# Nanobody variants against the exodeoxyribonuclease 7 small subunit

The target is the small subunit of exodeoxyribonuclease 7, a bacterial enzyme that degrades single-stranded DNA, here from Succinivibrionaceae. The site is mostly helical, with glutamates lying beside a patch of aliphatic side chains.

Target sequence: MSDNKMHSLEERFAQLQEIISKLEQGNLSLDESIEAYTAGMKLAASCRSTLDEMQAKVQAAREQAQVVTATNAPSGTNQ

Starting nanobody (VHH): QVQLQESGGGLVQPGGSLRLSCAASGTTLSLYTVGWYRQAPGKERELVASIKSSGRLKYAESVEGRFTISRDNVKNTLYLQMNSLKPEDTAMYYCRDRLGDSWGQGTQVTVSS

Folding the sequences together gives this model.
Amino acid sequence: MSDNKMHSLEERFAQLQEIISKLEQGNLSLDESIEAYTAGMKLAASCRSTLDEMQAKVQAAREQAQVVTATNAPSGTNQ
Amino acid sequence: QVQLQESGGGLVQPGGSLRLSCAASGTTLSLYTVGWYRQAPGKERELVASIKSSGRLKYAESVEGRFTISRDNVKNTLYLQMNSLKPEDTAMYYCRDRLGDSWGQGTQVTVSS
Repeated sequence: MSDNKMHSLEERFAQLQEIISKLEQGNLSLDESIEAYTAGMKLAASCRSTLDEMQAKVQAAREQAQVVTATNAPSGTNQ
Repeated sequence: QVQLQESGGGLVQPGGSLRLSCAASGTTLSLYTVGWYRQAPGKERELVASIKSSGRLKYAESVEGRFTISRDNVKNTLYLQMNSLKPEDTAMYYCRDRLGDSWGQGTQVTVSS
């Protein structure tokens, strides 16, 4: 189950959704609300950081694929 | 800040029972989904059981009917009652905090004939 960052991200996002639902129900004490909100903010920041890392990896892979395509592409123009 | 301490592991014969505890501080367990994971030698860590803030339970198929997760909100403690233990249940057992990035030290469960 705890395989890689992608699976952990899904678990963290599900936890964030649960926290948001709890806060929206409006039946938490003030102390519980502050704790849940703080945990939610930390969790959202963690999810955002992971997504940024994934975007960077995807962009790097796309750039590598474009380099390969450019070097292998048939060319109708003189190089 | 958030601390998780597992206890209750040990050596038992097949068919035996153990009760694991995870005492938490720095967090209110009842606000989140929390659970037990295990890792056998040479294998990946896997979910054993979880309890949502709503109280809804989830179990791995291999333990359903034999294990029971529960939470004591007054003591802020998570439990795993393990019955009808099998050698396949031998593993280090961990509880996991609300953010999913903290683990306890683990408690060893060994089921051997």

Every structure and binding outcome here is computed rather than measured. Residues are numbered sequentially along each chain, not by an antibody scheme.

In the starting model, the binder's CDR1 spans target residues from Gln15 to Ala39, CDR2 meets target Glu18, and CDR3 reaches target Glu11, Gln15, Ala39 and Leu43. Each variant is made from the best design so far, the incumbent, and compared with it.

1. Tyr32Gln, in CDR1, gives much lower predicted affinity. The tyrosine lies against target Gln15, Ile19 and Ala39 and hydrogen-bonds to target Glu35, whereas the glutamine variant cannot be placed reliably. Glutamine can still form hydrogen bonds, so the missing ring is the likely problem.

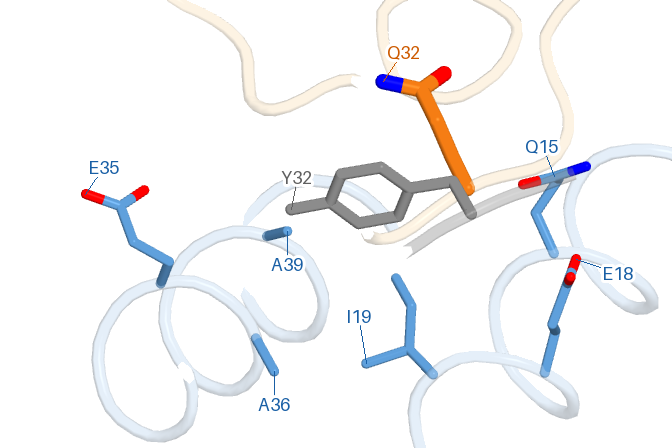
Tyr32Gln, with the old side chain gray, the new one orange, and target residues including Gln15, Ile19, Glu35 and Ala39 blue. Throughout, dashed lines are the polar contacts of just the one model drawn; the discussion ignores those that don't recur across predictions.

2. Arg96Gly, in CDR3, leaves predicted affinity about level, so the incumbent stays. The salt bridge to target Glu11 disappears and glycine makes no lasting contact, while binder Leu99 picks up target Arg12. That bridge seems either to contribute little or to be easily offset.

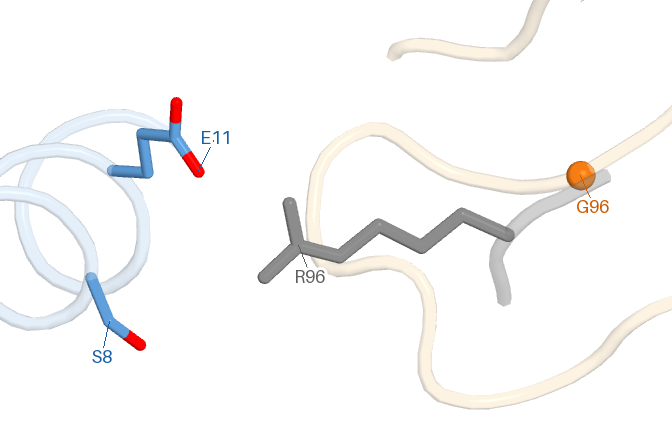
Arg96Gly beside target Ser8 and Glu11.

3. Ser54Met, in CDR2, performs about the same in silico and is not kept. Serine only grazes target Glu18, while methionine reaches target Gln25. Binder Leu31 also gains target Lys22, and binder Lys52 forms a salt bridge with target Glu18, so added contacts alone need not improve a design.

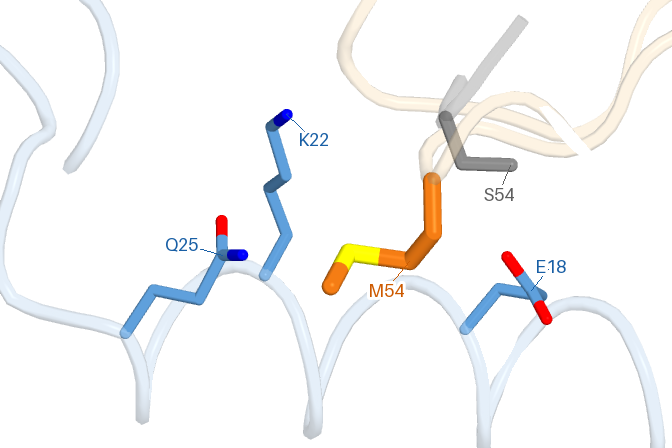
Ser54Met with target Glu18, Lys22 and Gln25.

4. Tyr32Glu is predicted to destabilize the complex severely. The ring's contacts with target Gln15, Ile19 and Ala39 give way to a model with no dependable binding position. Beyond removing the ring, the edit would put a negative charge near target Glu35, which probably adds repulsion.

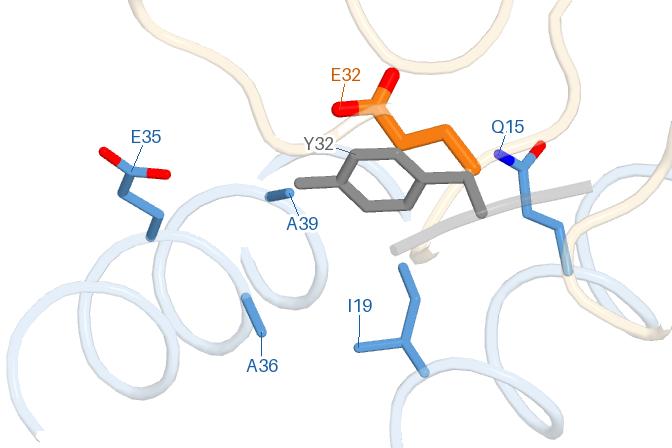
Tyr32Glu among target Gln15, Ile19, Glu35 and Ala39.

5. Arg98Asn, in CDR3, makes no real difference to predicted binding, and the starting design remains the incumbent. Arginine has a backbone hydrogen bond with target Gln15 and rests on target Ala39, while asparagine merely brushes that glutamine. Arginine is apparently adding little here.

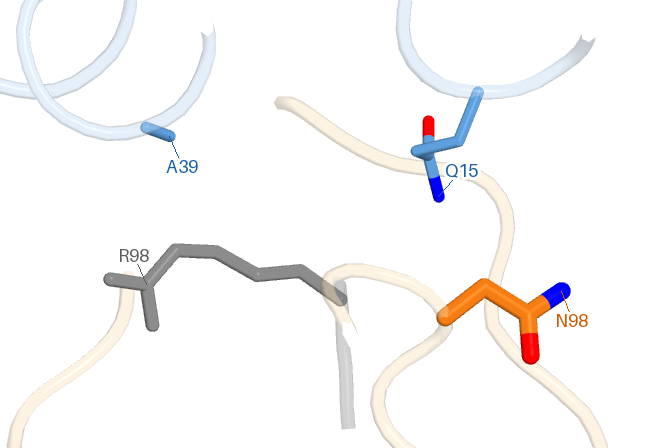
Arg98Asn near target Gln15 and Ala39.

6. Arg98Phe outperforms the incumbent in silico and replaces it. The binder repositions, trading arginine's contacts for packing against target Gln15 and Leu43 and a backbone hydrogen bond with target His7. An aromatic ring plausibly suits this partly nonpolar surface better than a flexible, charged side chain.

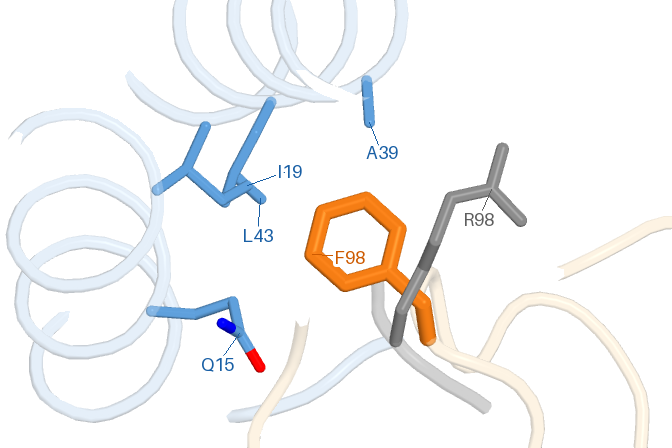
Arg98Phe with target Gln15, Ile19, Ala39 and Leu43.

7. Gly100Tyr, in CDR3, yields a much poorer predicted binder. Glycine has no consistent target contact, and tyrosine hardly reaches target Ala39. The binder moves and its Tyr32 loses the hydrogen bond to target Glu35, despite new polar links to target Lys22 and Glu11. The loop may need glycine's small size or backbone freedom.

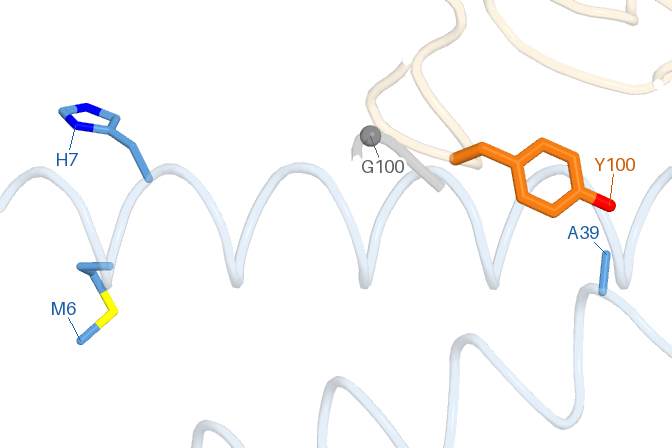
Gly100Tyr alongside target Met6, His7 and Ala39.

8. Thr33Ile, in CDR1, raises predicted affinity and is carried forward with Phe98. Threonine's hydrogen bonds to target Glu18 go, but isoleucine keeps the backbone bond with target Gln15 and nestles against target Ala14, Gln15 and Glu18. In the adjusted pose, binder Tyr37 hydrogen-bonds to target Glu11 and binder Asp97 gains a backbone bond with target Gln15. A likely lesson is that the carbon stems of polar residues offer useful surface for nonpolar packing.

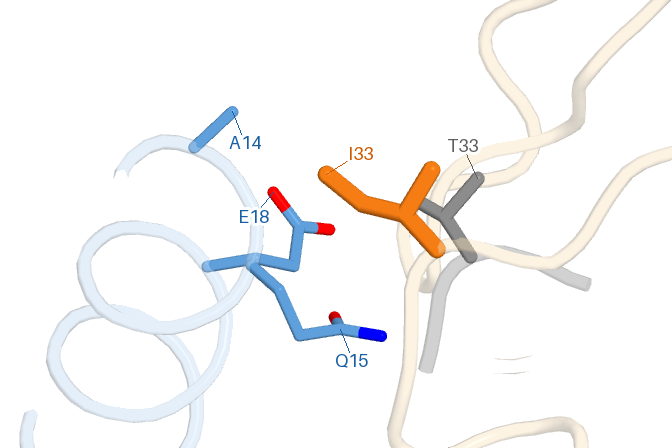
Thr33Ile against target Ala14, Gln15 and Glu18.

9. Leu31Asn, in CDR1, underperforms in silico. Leucine covers target Leu28, Glu32 and Glu35, whereas asparagine meets target Lys22 and hydrogen-bonds to target Glu32. The binder shifts, its Thr28 losing both bonds to target Glu35 and its Tyr32 leaving target Ala39. New contacts, including one from binder Thr27 to target Glu35, apparently fail to compensate.

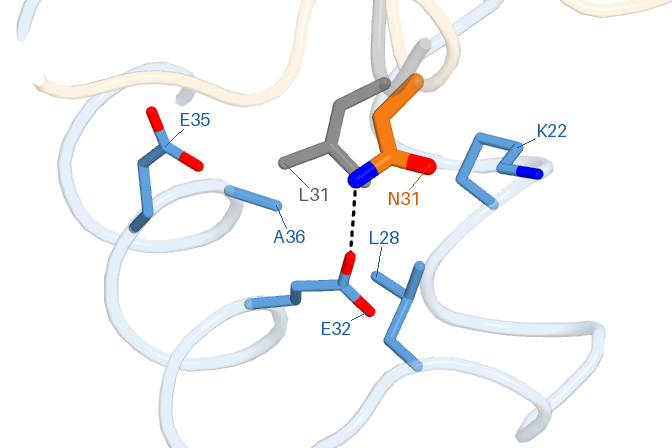
Leu31Asn with target Lys22, Leu28, Glu32 and Glu35.

10. With Ser53His, in CDR2, predicted affinity is far lower. Histidine retains the backbone bond to target Glu18 and the packing against target Glu18 and Lys22, but serine's side-chain hydrogen bond to that glutamate is gone. Binder Asp97 also loses its bond to target Gln15. A small hydroxyl seems to fit here in a way the bulkier ring cannot.

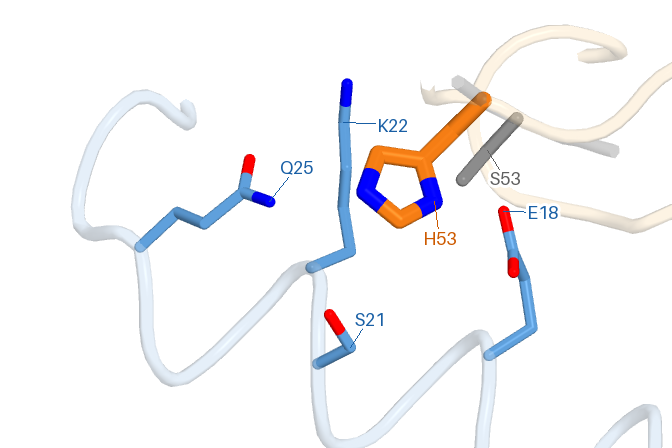
Ser53His near target Glu18, Ser21, Lys22 and Gln25.

11. Ile33Lys is predicted to destabilize the complex greatly. Lysine keeps the backbone bond with target Gln15 but none of isoleucine's packing, and it forms no salt bridge with nearby target Glu18. Binder Tyr37 and Asp97 lose their hydrogen bonds too. Nonpolar fit appears to matter more here than a complementary charge.

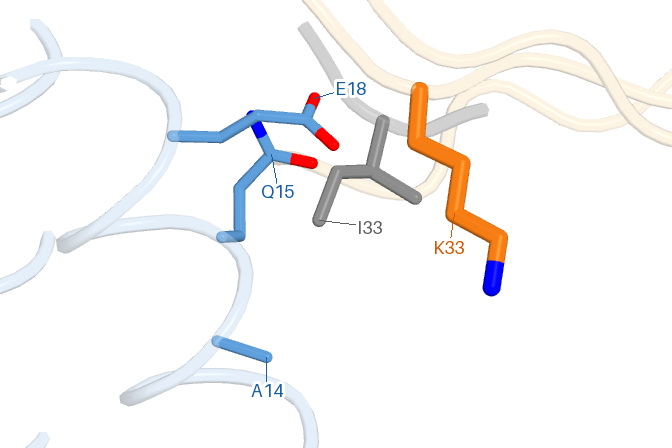
Ile33Lys beside target Ala14, Gln15 and Glu18.

12. Tyr32Trp makes a far poorer predicted binder. Tryptophan still contacts target Ile19 and Ala39, but it loses target Gln15 and the hydrogen bond to target Glu35, and the binder is displaced. Aromatic character alone seems insufficient, with tyrosine's size and hydroxyl probably both contributing.

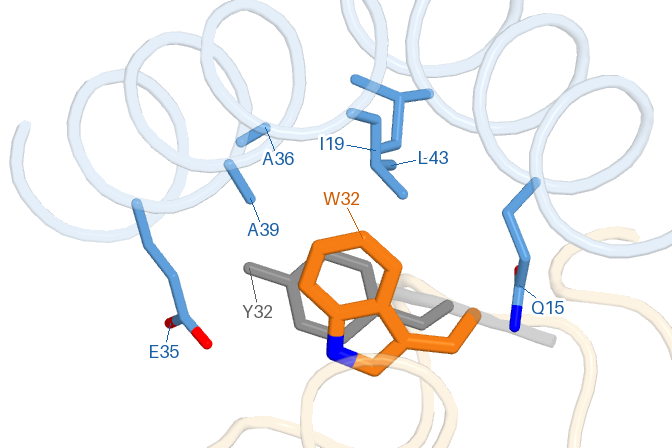
Tyr32Trp among target Gln15, Ile19, Glu35 and Ala39.

13. Thr28Lys, in CDR1, roughly ties with the incumbent in silico and is not adopted. The backbone bond with target Glu35 persists, while threonine's side-chain bond to it is exchanged for packing and a salt bridge with target Glu32. Binder Thr27 now bonds to target Glu35, so the gains and the loss may cancel.

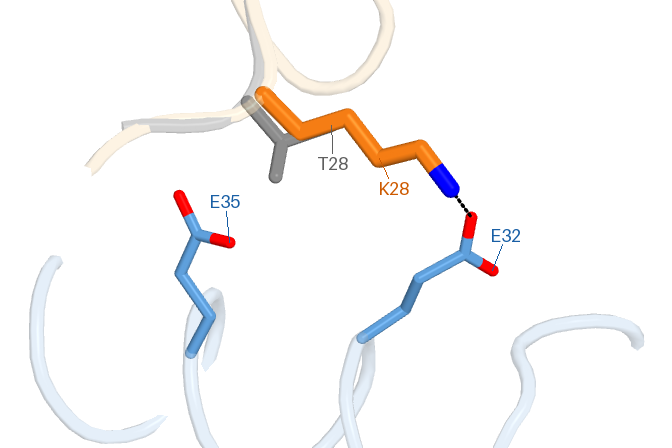
Thr28Lys with target Glu32 and Glu35.

14. Phe98Ile lowers predicted affinity. In the incumbent, phenylalanine now lies against target Glu11 and Gln15; isoleucine touches both and adds a backbone bond with target His7. Those local contacts do not explain the drop. The cost may lie elsewhere, since binder Tyr37 and Asp97 lose their hydrogen bonds and binder Ser53 loses its packing against target Glu18.

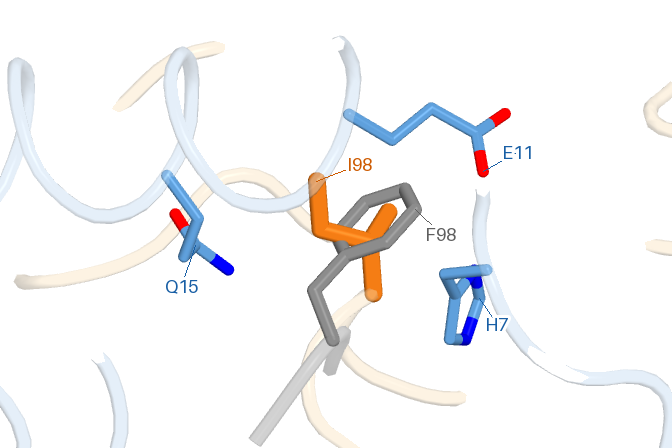
Phe98Ile near target His7, Glu11 and Gln15.

15. Thr27Ser, in CDR1, gives a better predicted binder and joins Ile33 and Phe98 in the incumbent. Both threonine and serine only skim target Glu35. Elsewhere, binder Phe98 gains target Ser8, while binder Arg96 approaches the like-charged target Arg12, normally an unfavorable pairing. The contacts offer no clear reason for the gain.

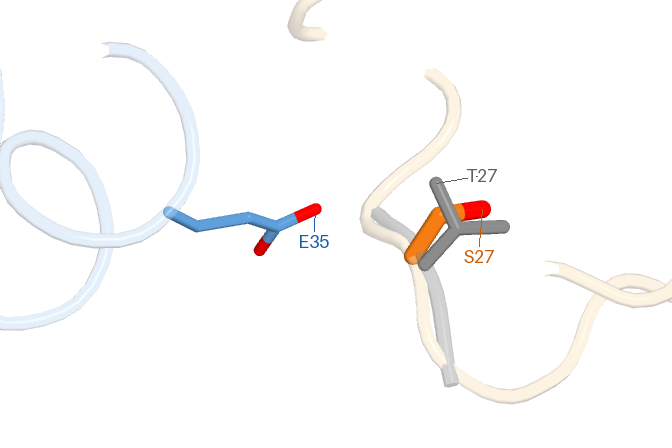
Thr27Ser beside target Glu35.

16. Ser53Asn underperforms by a wide margin in silico. Asparagine keeps the backbone bond with target Glu18 and the contact with target Lys22, but loses serine's side-chain bond and packing with the glutamate. The binder settles differently, and its Asp97 releases target Gln15. As with histidine, a larger polar group seems unable to reproduce serine's geometry.

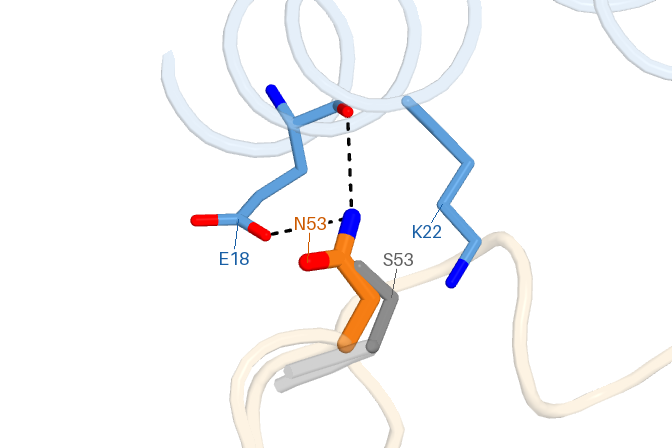
Ser53Asn with target Glu18 and Lys22.

17. Asp97His, in CDR3, sharply lowers predicted affinity. Aspartate has a backbone hydrogen bond with target Gln15, while histidine holds no stable contact. Binder Leu31 and Ser53 also lose packing against target Glu32 and Glu18, respectively, though other contacts appear. The aspartate side chain may act indirectly, by shaping the loop.

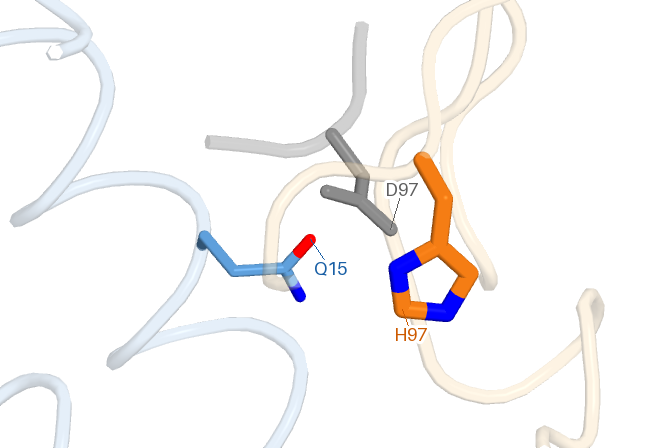
Asp97His next to target Gln15.

18. Ile33Thr, which restores the starting residue, is predicted to destabilize the complex strongly. Threonine recovers its hydrogen bonds to target Glu18 but gives up the packing across target Ala14, Gln15 and Glu18, and binder Leu31, Asp97 and Phe98 lose contacts as well. This supports the inference that packing is worth more here than the polar bonds.

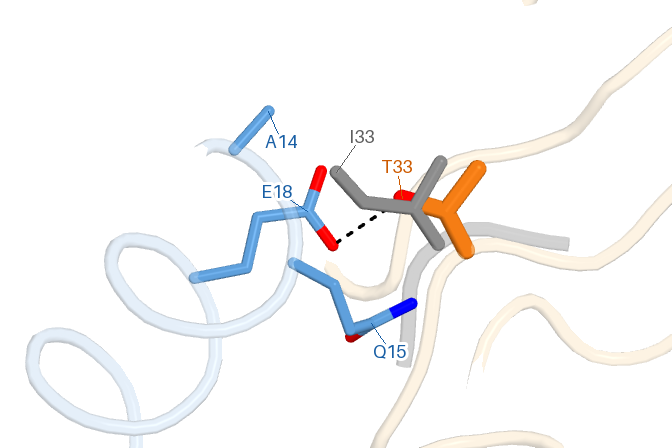
Ile33Thr against target Ala14, Gln15 and Glu18.

The best design overall is variant 15, carrying Thr27Ser/Thr33Ile/Arg98Phe. It is a far better predicted binder than the start, and its interface is modelled with confidence.

Final sequence: QVQLQESGGGLVQPGGSLRLSCAASGSTLSLYIVGWYRQAPGKERELVASIKSSGRLKYAESVEGRFTISRDNVKNTLYLQMNSLKPEDTAMYYCRDFLGDSWGQGTQVTVSS

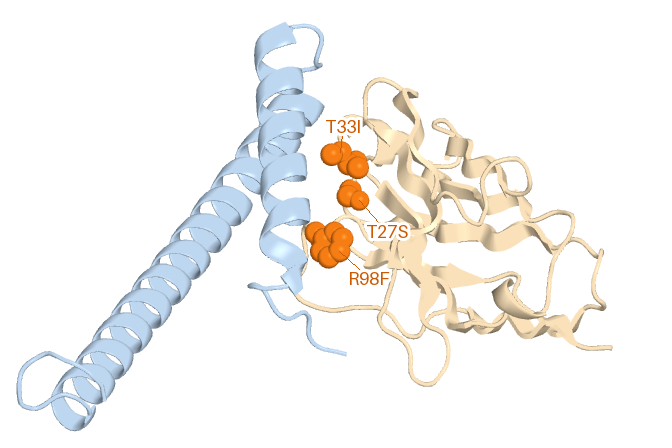
The whole final complex, with the target pale blue, the binder pale orange, and the side chains changed by Thr27Ser/Thr33Ile/Arg98Phe as orange spheres.

Against this target, the predictions favor a close-fitting CDR1. That means binder Leu31 over target Leu28, Glu32 and Glu35; binder Tyr32 on target Gln15, Ile19 and Ala39, with a hydrogen bond to target Glu35; and a nonpolar binder Ile33 across target Ala14, Gln15 and Glu18. Serine is preferred to threonine at binder position 27, for unclear reasons. In CDR2, they favor the small Ser53, whose hydroxyl bonds to target Glu18.

In CDR3, the predictions favor Asp97, an aromatic Phe98 and Gly100. In the final model, binder Phe98 rests on target Ser8 and Glu11, while binder Arg96, Asp101 and framework Trp103 engage the target's N-terminal end around Asp3, an arrangement no variant tests directly.

They argue against replacing binder Tyr32, even with tryptophan, against polar residues at binder positions 31 and 33, and against bulk at 53 or 100. Although the site is acidic, neither added lysine improves predicted binding, so the models appear to reward packing and well-placed hydrogen bonds more than extra positive charge.